Antibody variants against a Bacillota SPOR domain-containing protein

The starting design is an antibody Fv that sits against the N-terminus, strands and one helix of a SPOR domain-containing protein from Bacillota.

Target sequence: MWTAIYMVEGAEAAKELGEKLKAEGFLVKVKPFAKEGDNIVYKILVPEFEADDAQTVLIDLGLGY

Starting design: VH: QVQLVQSGAEVKKPGASVKVSCKAFGYTFIYDDIHWVRQAPGQGLEWVGWIDPSDGRTNYAQKFQGRVTMTRDTSISTAYMELSRLRSDDTAVYYCARTNEFHSRLDIWGQGTMVTVSS VL: DIQMTQSPSSVSASVGDRVTIACRASESISNRLNWYQQRPGKAPQLLIYAASNLESGVPSRFSGSGSGTDFTLTINSLQPEDFATYYCQQVSRDPATFGGGTKLEIK

Folding the sequences together gives this model.
Amino acid sequence: MWTAIYMVEGAEAAKELGEKLKAEGFLVKVKPFAKEGDNIVYKILVPEFEADDAQTVLIDLGLGY
Amino acid sequence: QVQLVQSGAEVKKPGASVKVSCKAFGYTFIYDDIHWVRQAPGQGLEWVGWIDPSDGRTNYAQKFQGRVTMTRDTSISTAYMELSRLRSDDTAVYYCARTNEFHSRLDIWGQGTMVTVSS
Amino acid sequence: DIQMTQSPSSVSASVGDRVTIACRASESISNRLNWYQQRPGKAPQLLIYAASNLESGVPSRFSGSGSGTDFTLTINSLQPEDFATYYCQQVSRDPATFGGGTKLEIK
């Protein structure tokens, strides 16, 4: 099962965050979530069993909610 | 209204294949995974696998690996599950369900498709 | 694979009763547990996700608790429409296994 741990506006920002999480050792999916006018909001997903650890890494990177 | 509508009941002989369809309404089909779950008569729920409609990636329970194939046609918002080399213990209702990926859960279910395998 | 053990397998109760159903995981799944209701002849319906969160539109008489390996579903003031089979599902790891179910019969 995959779960969303973050949302980010813009394809380049989503790709960059996805690559940062992959570099930390996570499996990552990046999928569209919503369209806000011309902007696309993306979901950043990890396997459910890795979600808590991935959330901690986001906080440590200063991206936590 | 968000809804999954499945194909009708099937009767098959052992050794045949069956392909069940699951058409999505009321949401963007490629945004959420589709899971397949089966239920033999009088028995519990058994997870079969999932498909990601955006790229066609799948994951199957080991029990079904090599006999199940999940596909989709994004142009008609439809997912498919094909089960081959049918045997009598494959008799079950087959459900499709949509994932809500914010706390992974199966929030919308199809009505189910009865597949009967009789010798 | 993570095994999910549900108990009891069946229970008979009266309208207005409080019923508790248990689900145990073979390893820790944190809060990654969902509860479903299946009425006779119908598809399952989601009741509770992440152990304790009520899905939109589900009556407040349903509640869930637990973390780690031990989880419960509680129905306060049982109603006639609660006659159904209840399933837990772990969603921590694939395969996303279900419990064996608990059939609730109204006396």

All structures and outcomes here are computed, with no experimental measurement behind them. Binder residues carry H: for the heavy chain or L: for the light chain, and target residues have no prefix. Numbering is sequential along each chain.

Acidic residues in the heavy-chain CDRs, the binding loops, face the target's strand lysines Lys29, Lys31 and Lys43. Both chains surround Met1, while the light chain reaches Glu48, Phe49 and Asp52 on the helix. Each design is compared with the working design, the best so far.

1. How does L:R32I fare against the target compared with the starting design? Prediction: It fares worse. In CDR-L1, L:Arg32 forms salt bridges with Glu48 and Asp52. Isoleucine has no charge to offer these acids, which may be why no reliable pose emerges.

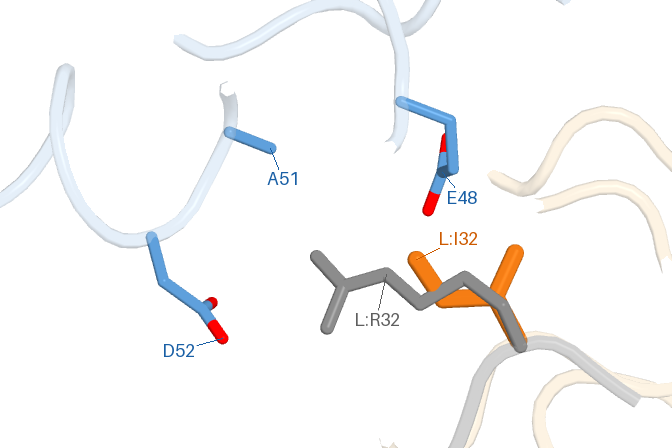
L:R32I overlaid on the earlier pose, with the old side chain gray, the new one orange, and target residues Glu48, Ala51 and Asp52 blue. Only one of the repeated predictions is pictured each time, with dashes for its possible hydrogen bonds; the text follows the consensus of the predictions, so the two can differ.

2. Does L:R93A weaken the interaction? Prediction: Yes, it weakens it. L:Arg93 in CDR-L3 lies against Phe49, and the alanine variant cannot be placed with confidence. A lone methyl group is probably too short to cover the ring.

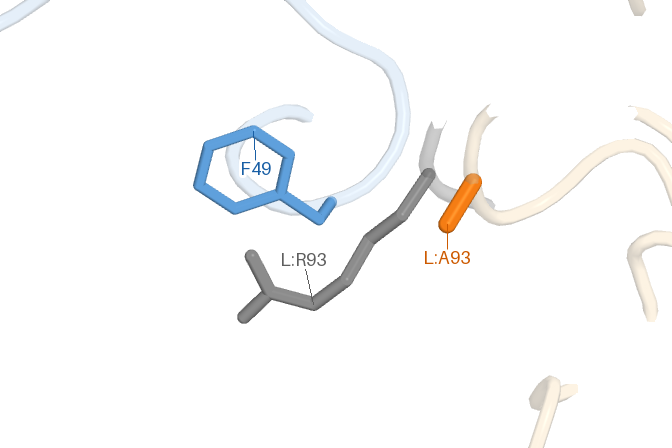
L:R93A beside target Phe49.

3. What is the effect of L:V91I on affinity? Prediction: Affinity decreases. L:Val91 in CDR-L3 rests against Met1. An extra carbon may crowd this spot, but the variant's pose is too uncertain to confirm that.

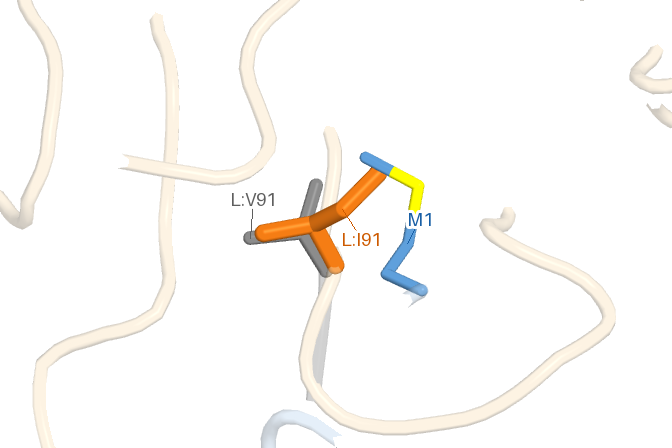
L:V91I overlaid on the earlier pose, with target Met1.

4. Does H:D32G + L:S92Y help or harm binding? Prediction: It helps, and both edits enter the working design. Glycine in CDR-H1 gives up a salt bridge to Lys43. In CDR-L3, tyrosine keeps the backbone hydrogen bond to Phe49 and adds packing against it, while L:Ala96 loses touch with Met1. The aromatic contact plausibly outweighs the losses, though neither edit is tested alone.

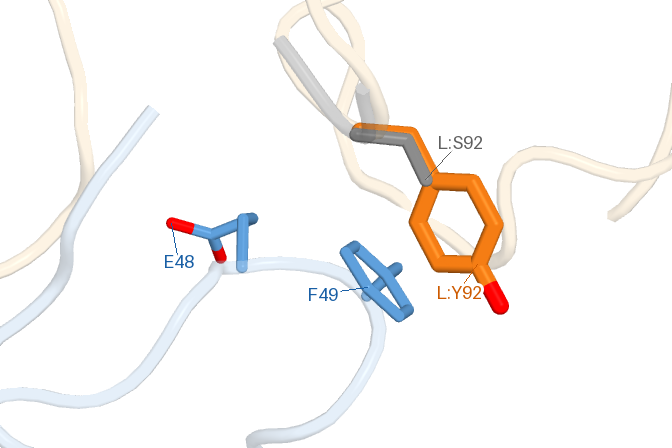
L:S92Y with target Glu48 and Phe49.

5. Is H:S104G + L:D94N a good or bad idea for binding? Prediction: A bad idea; binding drops sharply. H:Ser104 in CDR-H3 contacts Met1 and hydrogen-bonds to Glu48 and the Trp2 backbone, whereas glycine only grazes the target. L:Asn94 in CDR-L3 preserves aspartate's bond to the Met1 backbone. New CDR-H3 contacts with Thr3, Lys31 and Lys43 do not compensate. The missing hydroxyl is a likely cause, but the lost charge may also matter.

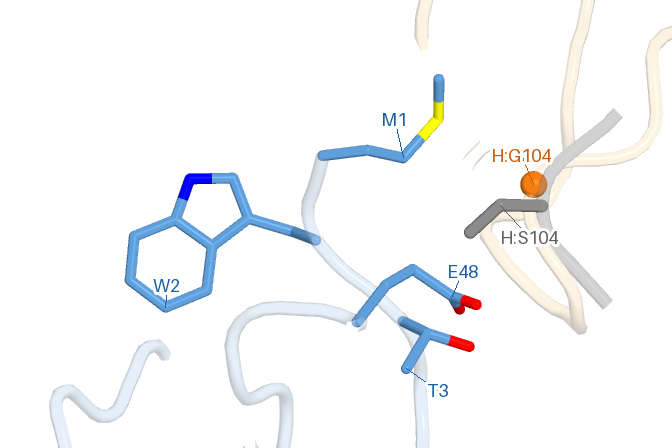
H:S104G with target Met1, Trp2, Thr3 and Glu48.

6. Does H:E101F damage binding? Prediction: It does; binding suffers badly. H:Glu101 in CDR-H3 bridges Lys31 and Lys43, makes backbone hydrogen bonds with Thr3 and Ala4, and touches Leu45. Phenylalanine yields no dependable pose, presumably because a bulky, neutral ring suits the paired lysines poorly.

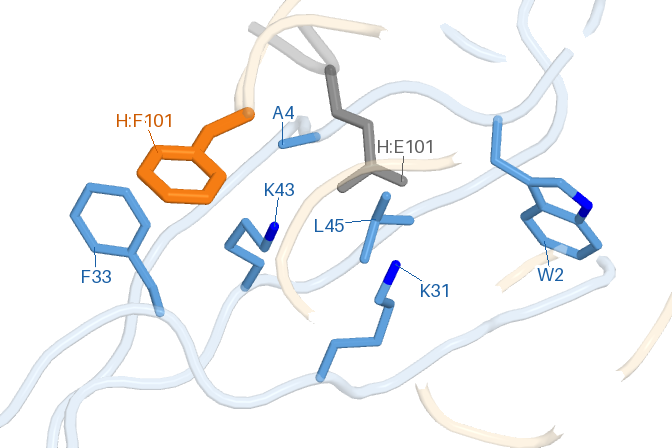
H:E101F overlaid on the earlier pose, near target Ala4, Lys31, Lys43 and Leu45.

7. How does H:Y31L + L:Y92H compare with the working design? Prediction: It fares worse. In CDR-H1, leucine retains the backbone hydrogen bond to Lys43 but loses tyrosine's packing against Pro32 and Phe33. L:His92 maintains both contacts with Phe49, although with a smaller ring. Either edit could be responsible.

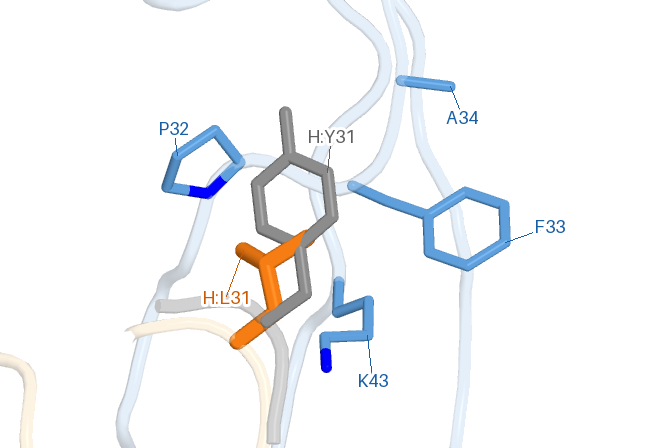
H:Y31L with target Pro32, Phe33, Ala34 and Lys43.

8. Does H:S54E weaken the interaction? Prediction: Yes, the interaction loosens. H:Ser54 in CDR-H2 only brushes Lys31. Glutamate lies against that lysine but forms no salt bridge, so the opposite charges go unpaired. The contacts do not explain the decline.

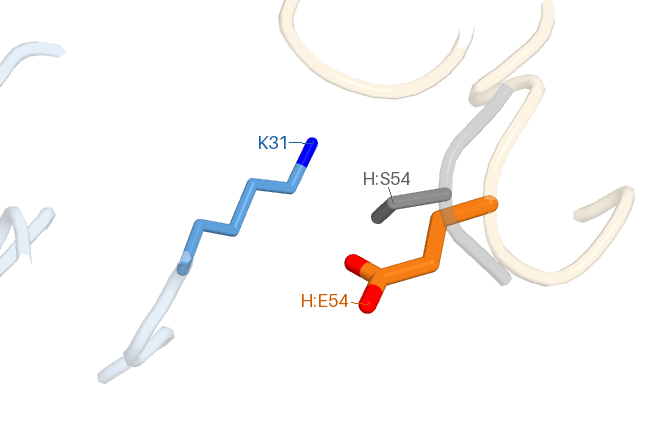
H:S54E beside target Lys31.

9. What does L:R32L do to affinity? Prediction: Affinity decreases greatly. Like isoleucine, leucine cannot replace arginine's salt bridges to Glu48 and Asp52, and the pose is again uncertain. A hydrocarbon side chain seems a poor match for this acidic patch.

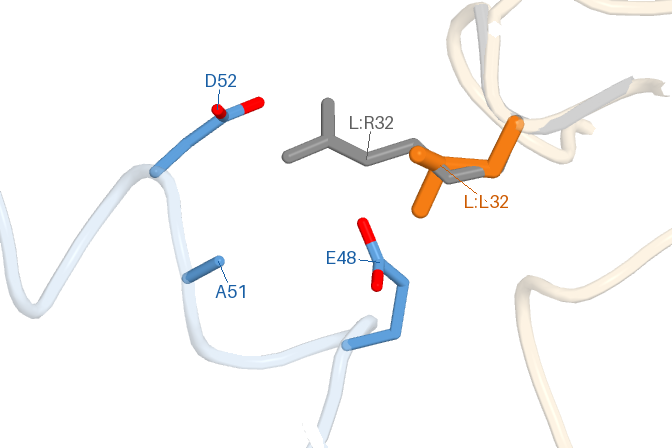
L:R32L overlaid on the earlier pose, with target Glu48, Ala51 and Asp52.

10. Does H:T99Q help or harm binding? Prediction: It helps greatly and joins the working design. H:Thr99 in CDR-H3 scarcely reaches Met1. Glutamine packs against it and hydrogen-bonds to the Trp2 backbone, suggesting that the longer side chain brings a polar group within range. H:Ser104 trades its Trp2 bond for one to Thr3, and L:Ser30 gains a hydrogen bond to Asp52.

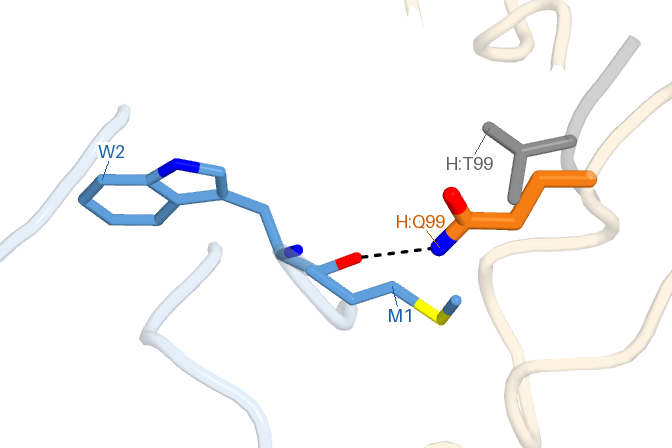
H:T99Q with target Met1 and Trp2.

11. Is H:E101D + L:Y92S a good or bad idea for binding? Prediction: A bad idea; binding falls steeply. Aspartate, one carbon shorter than glutamate, loses the Lys31 salt bridge while keeping the other contacts. L:Ser92 holds the backbone bond to Phe49 but no longer packs against it. Both losses may contribute.

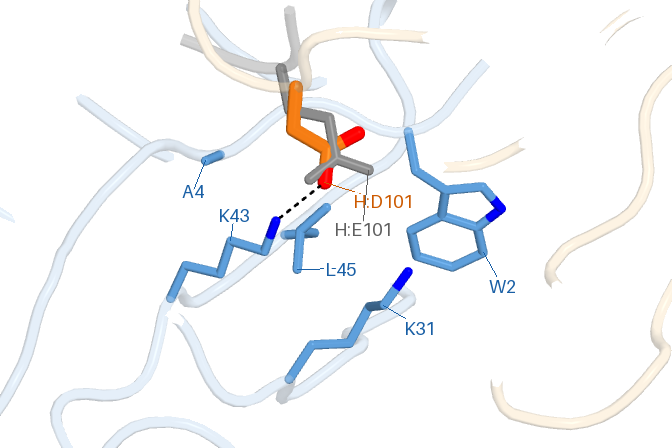
H:E101D near target Ala4, Lys31, Lys43 and Leu45.

12. Does L:R32H damage binding? Prediction: It does, severely. The binder adopts a different pose, in which histidine touches Lys35 and Ile40 and hydrogen-bonds to the Gly37 backbone. Shorter than arginine and mostly neutral, it apparently cannot hold Glu48 and Asp52.

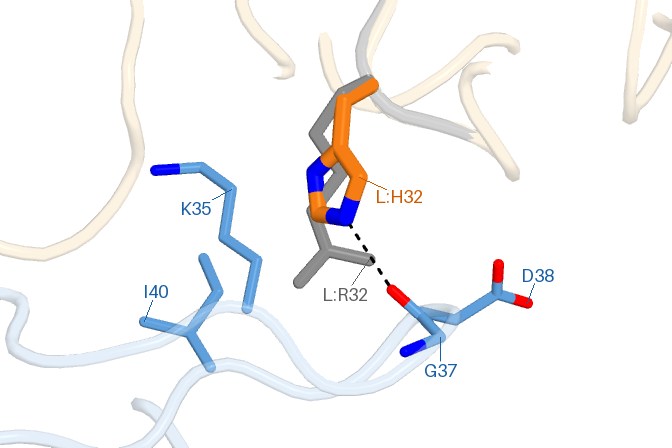
L:R32H with target Lys35, Gly37, Asp38 and Ile40, the earlier binder overlaid on the variant's pose.

13. How does H:W50L fare against the target? Prediction: It fares far worse than the working design. H:Trp50 in CDR-H2 rests against Trp2, while leucine makes no lasting target contact. H:Asp33 and H:Glu101 also lose their salt bridges to Lys31, although H:Ser54 gains a hydrogen bond to it. The large ring may help position the neighboring charged network.

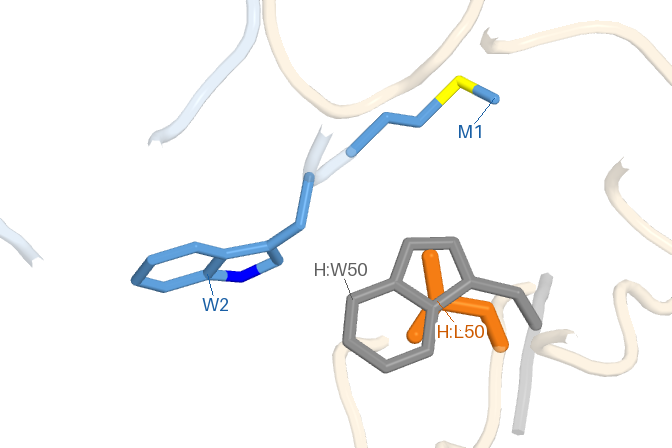
H:W50L with target Met1 and Trp2.

14. Does L:R93K weaken the interaction? Prediction: No, it is essentially unaffected, and the working design keeps arginine. Lysine lies against Phe49 as arginine does. Together with the alanine result, this suggests that either long, basic side chain will serve.

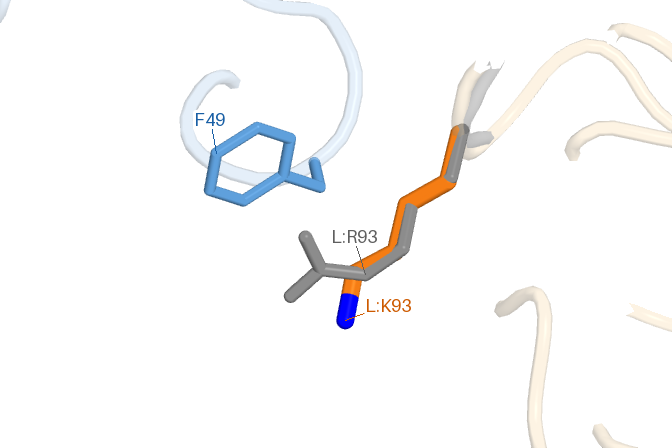
L:R93K beside target Phe49.

15. What is the effect of H:D52E + L:D94K on affinity? Prediction: Affinity decreases sharply. In CDR-H2, H:Asp52 pairs with both Lys29 and Lys31, but glutamate pairs only with Lys29. L:Lys94 loses the bond to the Met1 backbone, perhaps repelled by the positive N-terminus. H:Trp50 also shifts from Trp2 to Met1. The effects of the two edits cannot be separated.

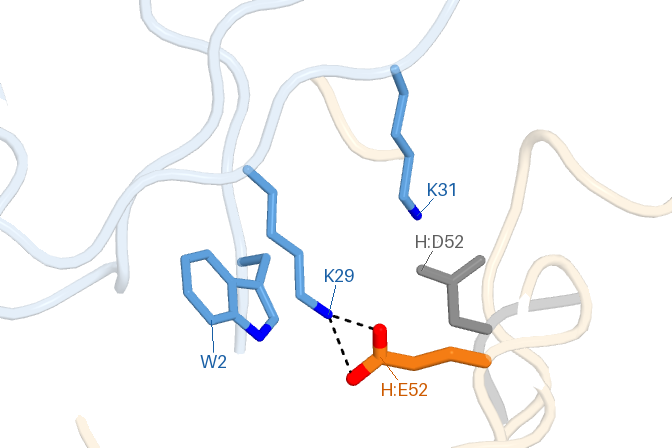
H:D52E with target Trp2, Lys29 and Lys31.

16. Does H:R57D help or harm binding? Prediction: It helps, and the working design takes it on. H:Arg57 in CDR-H2 puts a positive charge close to Lys29. Aspartate replaces that likely repulsion with a salt bridge, which probably explains the gain. L:Asp94 also picks up packing against Met1.

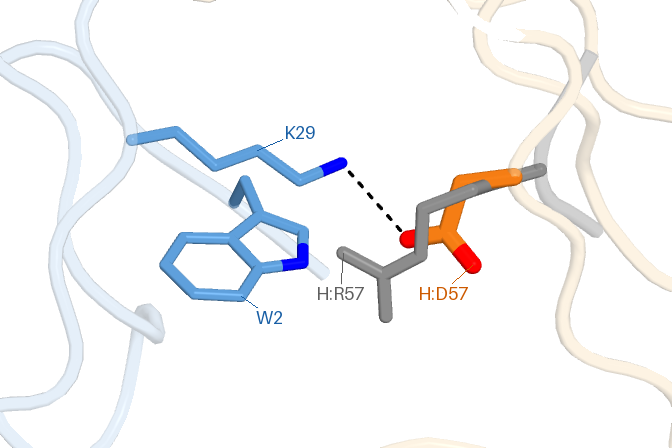
H:R57D with target Trp2 and Lys29.

17. Is H:Y31I a good or bad idea for binding? Prediction: Neither, really. Binding holds steady, so tyrosine stays. Isoleucine keeps the Phe33 packing and the backbone bond to Lys43, losing only the Pro32 contact, which therefore looks dispensable.

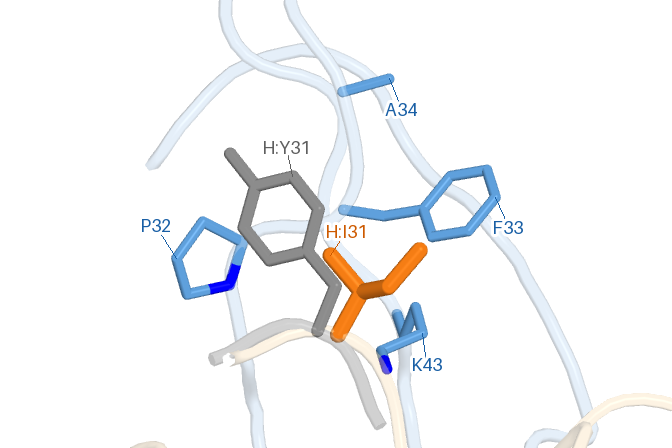
H:Y31I with target Pro32, Phe33, Ala34 and Lys43.

18. Does H:Y31L + H:S104N damage binding? Prediction: It does; binding suffers. Leucine loses Pro32 but this time retains Phe33. Asparagine keeps the Met1 and Glu48 contacts, bonds to the Trp2 backbone, and touches Thr3 without serine's hydrogen bond. The contacts offer no clear cause, and neither edit is isolated.

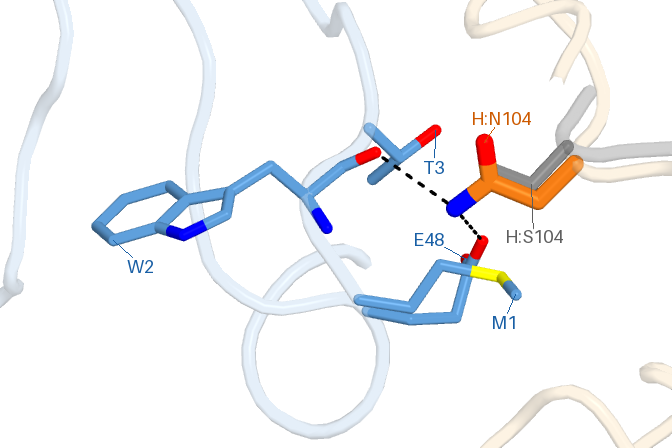
H:S104N with target Met1, Trp2, Thr3 and Glu48.

The best overall is design 16, carrying H:D32G + H:R57D + H:T99Q + L:S92Y. Its interface is modelled with confidence, and its predicted binding is far better than that of the start.

Final design: VH: QVQLVQSGAEVKKPGASVKVSCKAFGYTFIYGDIHWVRQAPGQGLEWVGWIDPSDGDTNYAQKFQGRVTMTRDTSISTAYMELSRLRSDDTAVYYCARQNEFHSRLDIWGQGTMVTVSS VL: DIQMTQSPSSVSASVGDRVTIACRASESISNRLNWYQQRPGKAPQLLIYAASNLESGVPSRFSGSGSGTDFTLTINSLQPEDFATYYCQQVYRDPATFGGGTKLEIK

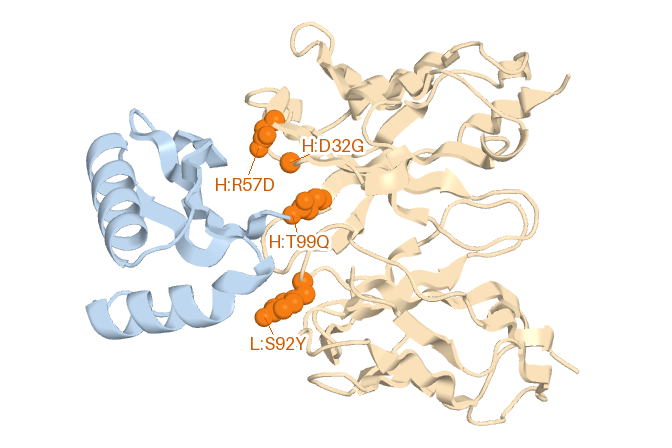
The final complex, with the target pale blue, the binder pale orange and side chains that differ from the start as orange spheres.

The predictions favor a binder that matches two oppositely charged patches on this target. Lys29, Lys31 and Lys43 call for acids of suitable reach: aspartate at H:33, H:52 and H:57, and glutamate at H:101. Glu48 and Asp52 call for arginine at L:32. At the N-terminus, the preferred residues combine packing with hydrogen bonds, as H:Gln99, H:Ser104 and L:Asp94 do, alongside a compact L:Val91.

The favored packing comes from H:Trp50 against Trp2, H:Phe102 across the strands, tyrosine or isoleucine at H:31 against Phe33, and L:Tyr92 with arginine or lysine at L:93 against Phe49. The predictions argue against placing positive charge beside Lys29, swapping the bridging H:Glu101 or L:Arg32 for hydrophobic residues, and trimming H:Trp50 to leucine or L:Arg93 to alanine. They also caution against adding an acid merely because a lysine is near, as at H:54, where no salt bridge forms.